# Antibody mutations against a MafI family immunity protein

A lone tryptophan, set in a helix among many acidic residues, marked the binding site on the target, a MafI family immunity protein from Demequina activiva. The binder was an antibody Fv, and each variant was made from, and compared with, the best design so far, called the working design. All structures and binding effects were computed, and none was tested by experiment.

Target sequence: MMATPDFEEIRGRVRGLLIALGPILSSDEAGEVDELLEHAELGEGLRTLAWLIVEEEKVVAPADIREIESLAVRMGIVDELPPGLSQYGVDDG

Starting design: VH: QVQLQESGPGLVKPSQTLSLTCTVSAYSSSSKYQWNWIRQHPGKGLEWIGYISSGGRTYYNPSLKSRVTISRDTSKNQFSLKLSSVTAADTAVYYCARYPIANGSMSWGQGTTLTVSS VL: DIQMTQSPSSLSASVGDRVTITCRASQNISSNLAWYQQKPGKVPKPLIYSASNLHSGVPSRFSGSGSGTDFTLTISSLQPEDVATYFCHQYYSRSRTFGAGTKLELK

The two are predicted to dock like this:
């Protein structure tokens, strides 16, 4: 598997998201994303994470939504994000 | 290659509950798949009934939601449809389908014909 | 709910003709549209996903275009094996919907 500095930065940021979202993900959900990251499927990993949030109606911090969106821009996959993702970024406030 | 197979009674009397089961070879609890029921009335188009997500959340066609229950049994690689209070209007070919989120590309079962007749 | 209006409802064409089938969504669905082919007596088969991406194994004479509300399936040169009913399908919302179908017959 080819790796670049950009690749390792992106993998680290997605893994950081996975850690931050750990309290709201099941062990199976987290394991699925982690496995994708381990096999260098970073785009699929990010997309899976975003779709889990919407599909399973997870409530997350707005900062985590912004990180997902920023990474999707960086990776060229914004069009693959689920519709309505930003609605799940809710402050406790 | 995933294979899906519907099973059920073939014939149901009016007012009874239709019960169908989809058995999935190479079943995956992957969060990227949704497990759908779709039907096709004789000579007509496709009508989505509902799905169950890998996390167990259910979503139903609003026109049917009062009569529909979709459930799953991951230990048997199965998911099921119950449709209550059936009438002749529920006569159709019923398909189960695995739906990968984000691309709309379903893997379909073979379909099973259900007839509602007294 | 998002209604999918598909046209025409049926058409006849000759081998080699260019065939165009349209689908209109009642609201913006971005590119979250798929096309399916259903041959007589068979289960539906996916052709196009994300409005324009061909599925593996689908002949290159099939193409899809559009975004937002207006979508088109094109067969550049009709072949006899393309006799089928074609459905569009939106997956933008959880409440999935299909077009009513276009029955394509060989002249």

Binder residues are labeled heavy or light and numbered sequentially along each chain, not by an antibody scheme.

## Heavy Y59L

Heavy Tyr59, in CDR-H2, formed hydrogen bonds with target Glu57 and the backbone of target Glu55. Predicted binding after Y59L deteriorated, and the variant could not be placed reliably on the target. Leucine has no hydroxyl, so losing those bonds was the likely cost. The tyrosine stayed.

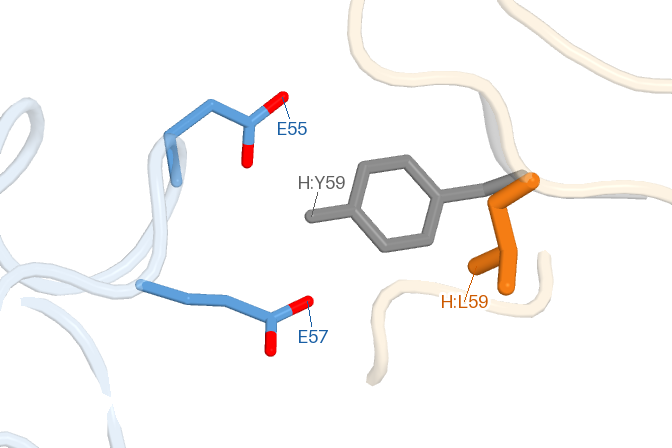
Heavy Y59L laid onto the earlier pose near target Glu55 and Glu57, with the old side chain gray, the new one orange and target residues blue. Throughout, dashed lines are the polar contacts of just the one model drawn; a bond that most other predictions lack is treated as absent in the text.

## Heavy S31T, Y59I and A102V

Heavy Ser31, in CDR-H1, hydrogen-bonded to target Glu32 and touched Leu52. Heavy Tyr59 bonded to target Glu55 and Glu57, and heavy Ala102, in CDR-H3, rested against target Arg47 and Trp51. The triple mutant looked like a step backward in the predictions and was dropped. No dependable structure emerged. Removing the tyrosine again could have been enough, though the other two mutations may have contributed.

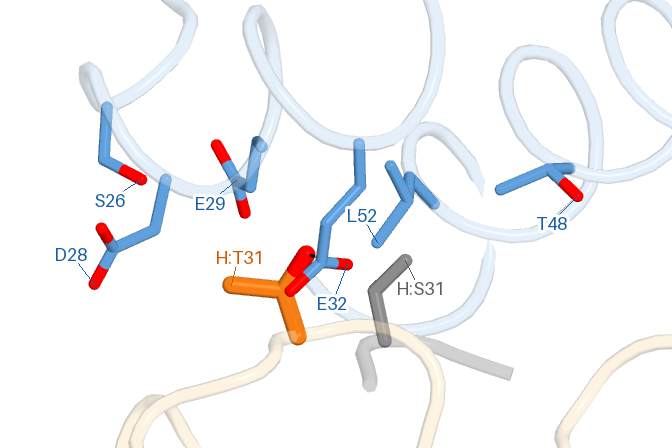
Heavy S31T with nearby target residues, including Asp28, Glu29, Glu32 and Leu52.

## Light N32L

Light Asn32, in CDR-L1, only grazed target Pro83. What N32L produced was far tighter predicted binding, and the variant became the working design.

The leucine lay against target Trp51, Glu80 and Pro83. A compact hydrocarbon side chain probably suited the tryptophan and proline rings better than a polar amide did. Elsewhere, light Ser31 reached target Asp79, heavy Ile101 met target Leu52, and heavy Ser31 traded its contact with target Leu52 for one with Glu29.

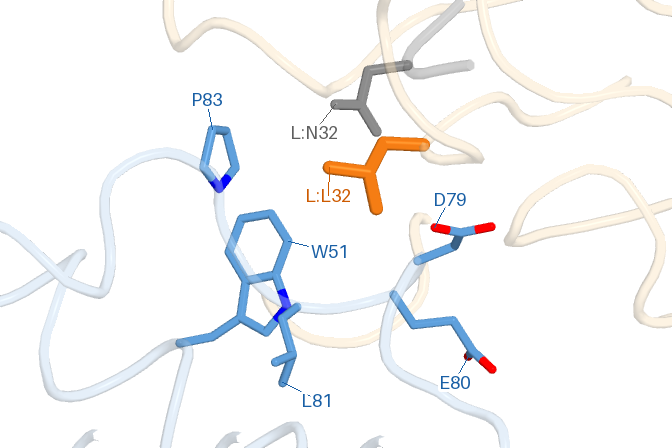
Light N32L among target Trp51, Asp79, Glu80, Leu81 and Pro83.

## Heavy S54N

Heavy Ser54, in CDR-H2, had only marginal contact with target Glu56. The computed consequence of S54N was improved binding, and it was carried forward. The asparagine touched that glutamate just as lightly, so the contacts did not explain the gain.

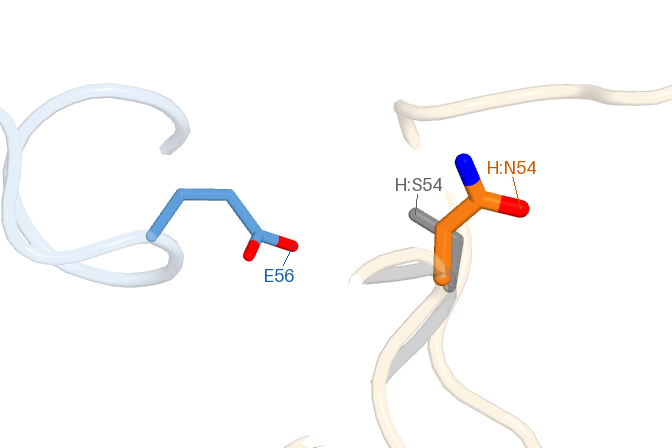
Heavy S54N beside target Glu56.

## Heavy S31A, K32I and S53T

In the working design, heavy Ser31 touched target Glu29 and bonded to Glu32 through both side chain and backbone. Heavy Lys32 offered the same target Glu32 a backbone hydrogen bond, and heavy Ser53 leaned on target Glu55. The three mutations were tried together; binding rose, per the model, and all were kept.

Heavy Ala31 and Ile32 preserved the backbone bonds, the alanine now touching target Asp28 and Glu29 and the isoleucine target Glu32 and Thr48. Heavy Thr53 sat against target Glu56 and hydrogen-bonded to it, and the backbone of heavy Asn54 gained a bond there too. A closer fit of both loops may have outweighed a few contacts lost elsewhere, but no single mutation could be credited.

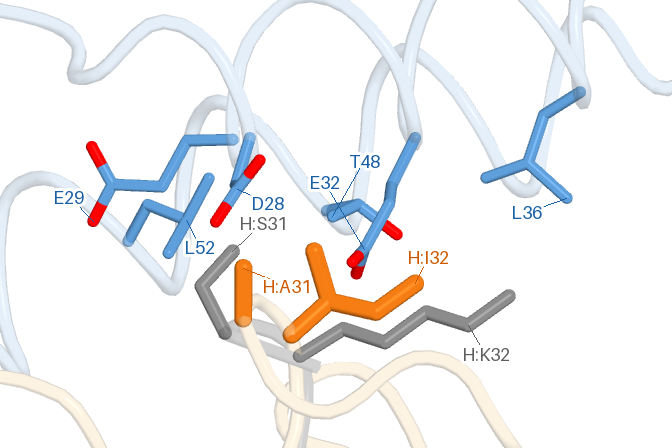
Heavy S31A and K32I with target residues including Asp28, Glu29, Glu32 and Thr48.

## Light N53S

Light Asn53, in CDR-L2, just brushed target Glu80. Modeled binding after N53S remained comparable, and the working design was unchanged. The serine made no consistent contact, suggesting that this rim position contributed little with either residue.

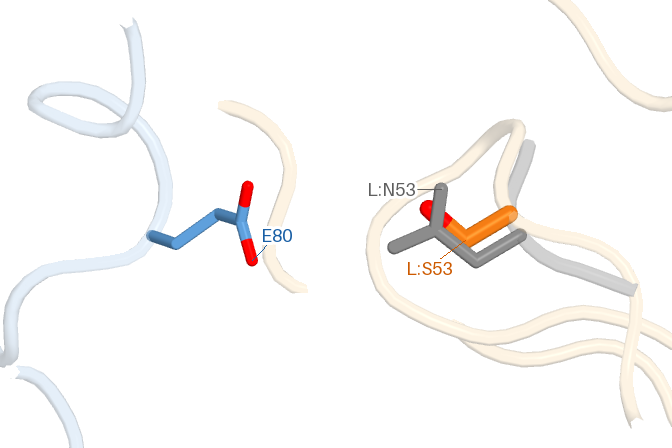
Light N53S near target Glu80.

## Heavy A102E

Heavy Ala102 lay against target Arg47 and Thr48. The A102E mutant looked like a large step backward in predicted binding and was discarded. It had no trustworthy pose. Glutamate might have paired with the arginine, but it probably needed more room than was available and brought negative charge to an already acidic surface.

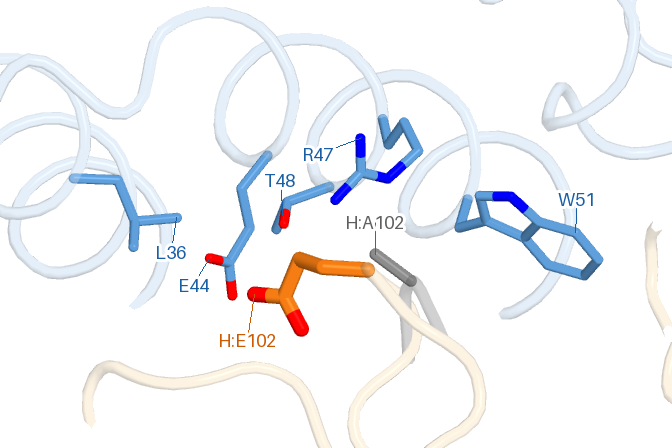
Heavy A102E laid onto the earlier pose, with target Leu36, Glu44, Arg47, Thr48 and Trp51.

## Heavy S29N and N103Y, light S50E

Heavy Ser29 touched target Glu32, heavy Asn103 skimmed target Glu44, and light Ser50 hydrogen-bonded to target Glu80. What these mutations produced was weaker predicted binding, so none was kept.

Light Glu50 formed a salt bridge with target Arg47 but sat close to the like charge of target Glu80. Heavy Tyr103 rested on target Glu44, while heavy Asn29 made no lasting contact, and heavy Ala31 and Ile32 lost their backbone bonds to target Glu32. Repulsion and a loosened CDR-H1 were both plausible causes.

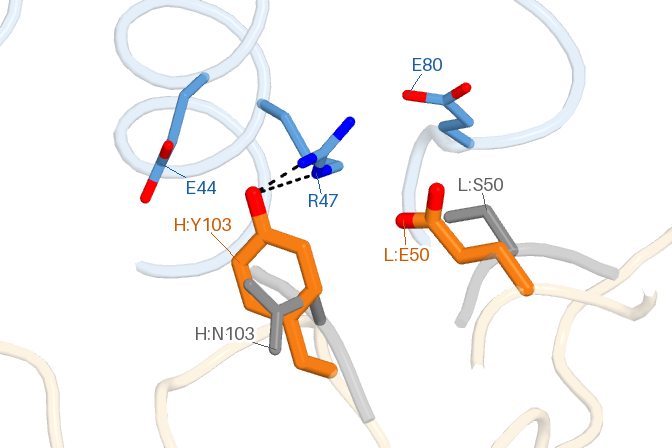
Light S50E and heavy N103Y with target Glu44, Arg47 and Glu80.

## Heavy S30N, light S30N and L32I

Heavy Ser30 scarcely reached target Glu32, light Ser30 touched target Asp79, and light Leu32 lay against target Trp51 and Glu80. The modeled consequence of the three mutations was better binding, and the variant became the working design.

Heavy Asn30 added a backbone hydrogen bond to target Glu32, while both light residues kept their partners. Light Arg96 gained a salt bridge with target Glu55, and heavy Ile101 reached target Thr48. The benefit may have come from small adjustments across the interface, with each mutation's share unknown.

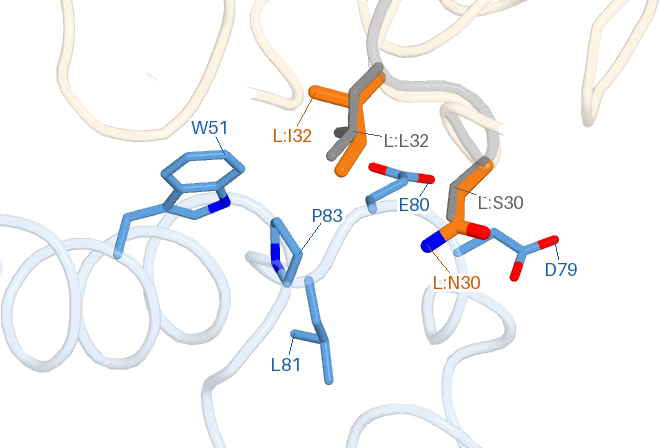
Light L32I and S30N with target residues including Trp51, Asp79 and Glu80.

## Light I32Y

Light Ile32 contacted target Trp51 and Glu80. Predicted binding after I32Y deteriorated sharply, and the isoleucine stayed.

The tyrosine spread across target Trp51, Leu81, Pro82 and Pro83 and hydrogen-bonded to the Leu81 backbone. Across the interface, however, heavy Ala31 lost its hold on target Asp28, Glu29 and Glu32. The larger ring probably shifted the whole Fv, gaining local contacts at the expense of CDR-H1.

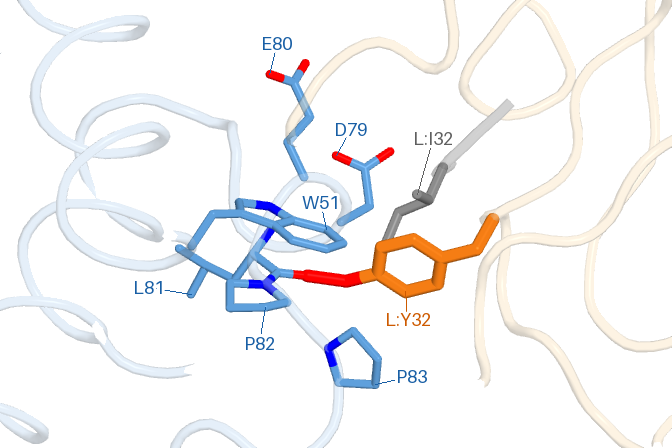
Light I32Y with target Trp51 and the stretch from Asp79 to Pro83.

## Heavy R57E

Heavy Arg57, in CDR-H2, lay along target Glu56 and Glu57, bonding to the backbone of the first and forming a salt bridge with the second. The R57E mutant looked like a major setback in the model and was rejected. No reliable complex was predicted. Reversing the charge most likely replaced attraction with repulsion beside three consecutive target glutamates.

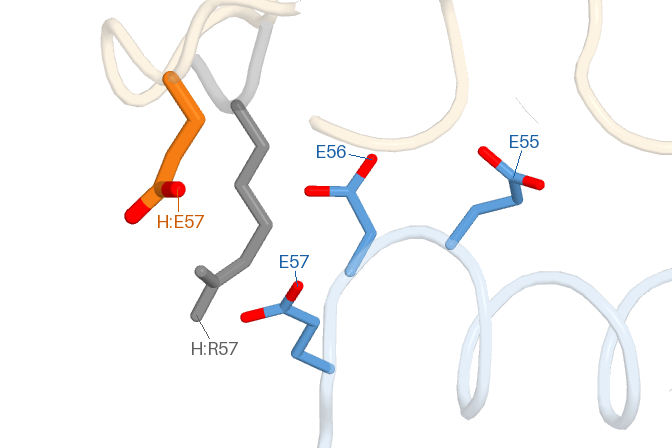
Heavy R57E beside target Glu55, Glu56 and Glu57.

## Heavy T53N and G55V, light Y92N

Heavy Thr53 and the backbone of heavy Gly55 both hydrogen-bonded to target Glu56, while light Tyr92, in CDR-L3, rested on target Pro83. What this combination produced was far weaker predicted binding, and it was dropped.

The Fv adopted a different pose. Heavy Asn53 bonded to target Glu32, heavy Val55 met target Leu36 and Glu41, and light Asn92 bonded to the target backbone at Ser27 and Asp28. These contacts probably reflected the loss of the original fit, although the responsible mutation could not be singled out.

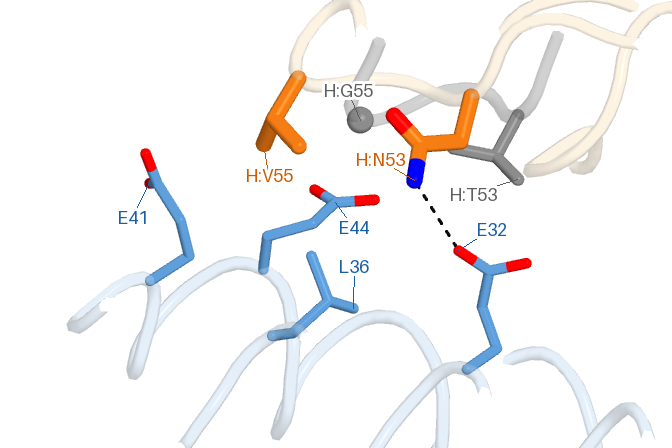
Heavy T53N and G55V with target Glu32, Leu36, Glu41 and Glu44, the old binder laid onto the new pose.

## Heavy A31S and N54S, light I32N

These mutations restored three starting residues. Heavy Ala31 had contacted target Asp28, Glu29 and Glu32, the heavy Asn54 backbone had bonded to target Glu56, and light Ile32 had touched target Trp51 and Glu80. The reversions were tried together; binding dropped, per the model, and none was adopted.

Heavy Ser31 bonded to the backbone of target Asp28 and Glu29, but it and heavy Ile32 no longer bonded to target Glu32. Heavy Ser54 kept the backbone bond, and light Asn32 retained only target Trp51. The decline agreed with the earlier results at these positions without showing which mattered most.

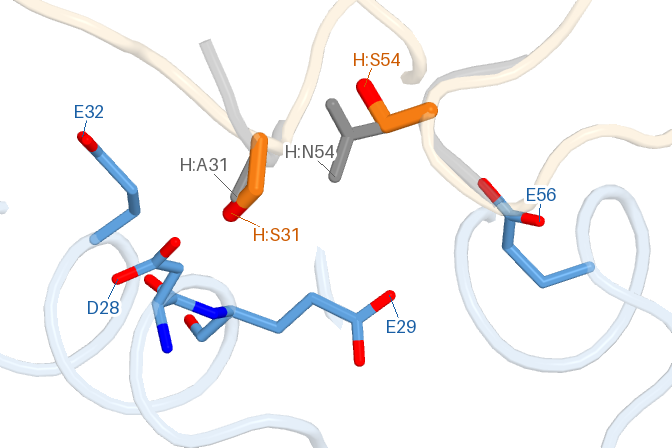
Heavy A31S and N54S with target Asp28, Glu29, Glu32 and Glu56.

## Heavy N54L, I101M and A102L

Heavy Asn54 bonded through its backbone to target Glu56. Heavy Ile101 nestled among target Thr48, Trp51, Leu52 and Glu55, and heavy Ala102 against target Arg47, Thr48 and Trp51. Computed binding after these mutations deteriorated greatly, and the working design stood.

Heavy Leu54 kept the backbone bond, but heavy Met101 touched only target Trp51, and heavy Leu102 moved to target Leu36. CDR-H1 also lost contacts. The longer side chains probably kept CDR-H3 from seating against the helix, though neither was tested alone.

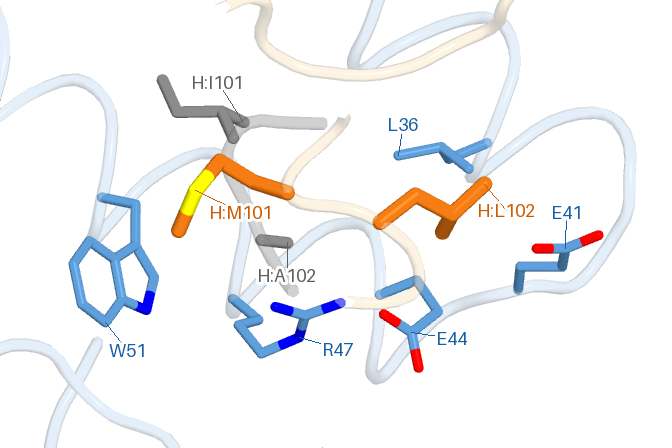
Heavy A102L and I101M with target residues including Leu36, Arg47 and Trp51, the old binder laid onto the new pose.

## Heavy G55R and A102W, light R94M

The heavy Gly55 backbone bonded to target Glu56, and heavy Ala102 touched target Arg47, Thr48 and Trp51. Light Arg94 formed a salt bridge with target Glu55 and hydrogen bonds with target Tyr88 and the Val54 backbone. The mutant looked like a step backward in predicted binding and was not kept.

Heavy Arg55 paired with target Glu29 but approached the positive target Lys58, and neighboring CDR-H2 residues lost hydrogen bonds. Heavy Trp102 lay on target Leu36, Glu44 and Arg47, without touching Trp51. Light Met94 met target Val54 and Glu55 but made no polar bonds. The added packing apparently did not compensate for the disrupted polar network.

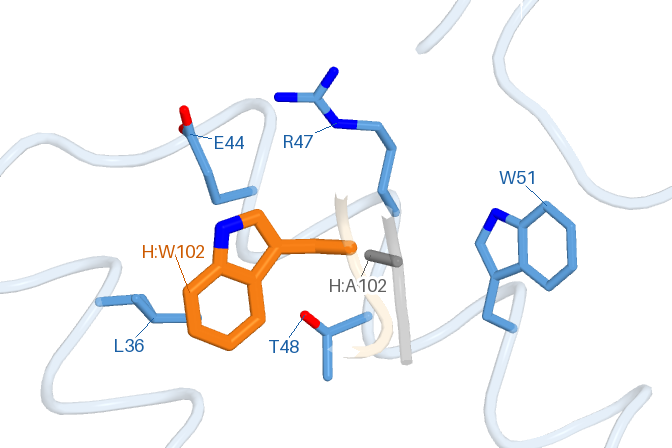
Heavy A102W with target Leu36, Glu44, Arg47, Thr48 and Trp51.

## The final design and what the predictions favored

The best design overall carried heavy S30N, S31A, K32I, S53T and S54N with light S30N and N32I. It was predicted to bind far better than the starting design, and its interface was modeled with confidence.

Final design: VH: QVQLQESGPGLVKPSQTLSLTCTVSAYSSNAIYQWNWIRQHPGKGLEWIGYITNGGRTYYNPSLKSRVTISRDTSKNQFSLKLSSVTAADTAVYYCARYPIANGSMSWGQGTTLTVSS VL: DIQMTQSPSSLSASVGDRVTITCRASQNINSILAWYQQKPGKVPKPLIYSASNLHSGVPSRFSGSGSGTDFTLTISSLQPEDVATYFCHQYYSRSRTFGAGTKLELK

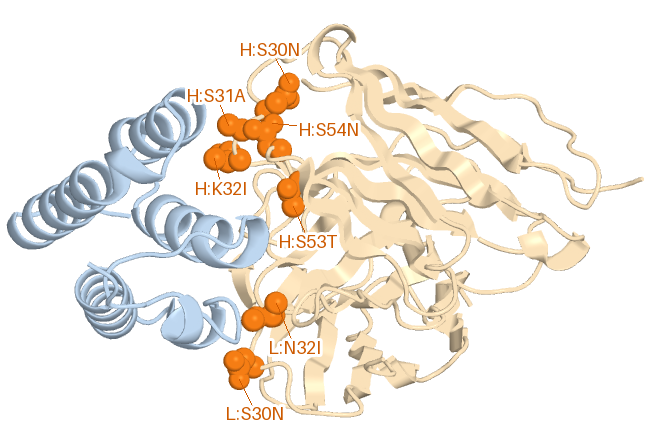
The final complex, with the target pale blue, the binder pale orange and the side chains that differ from the start as orange spheres.

Around target Trp51, the predictions favored compact nonpolar side chains: leucine or isoleucine at light 32, isoleucine at heavy 101 and alanine at heavy 102. Light 32 gave the clearest evidence, with asparagine apparently too polar and tyrosine too large. Every variant that enlarged heavy 102 fared worse, although only glutamate was tested alone.

Along target Glu55 to Glu57, they favored hydrogen-bond donors and positive charge. Single mutations supported keeping heavy Arg57 and Tyr59 and choosing heavy Asn54, while heavy Gln34, Tyr51, Thr53 and Gly55 and light Arg94 and Arg96 completed the modeled network. Target Glu32 was held largely by the backbone of heavy Asn30, Ala31 and Ile32, and several poorer variants lost part of that grip.

The predictions argued against adding glutamates opposite this acidic surface, removing the donors that served it, or introducing bulk that gained contacts in one loop while unseating another.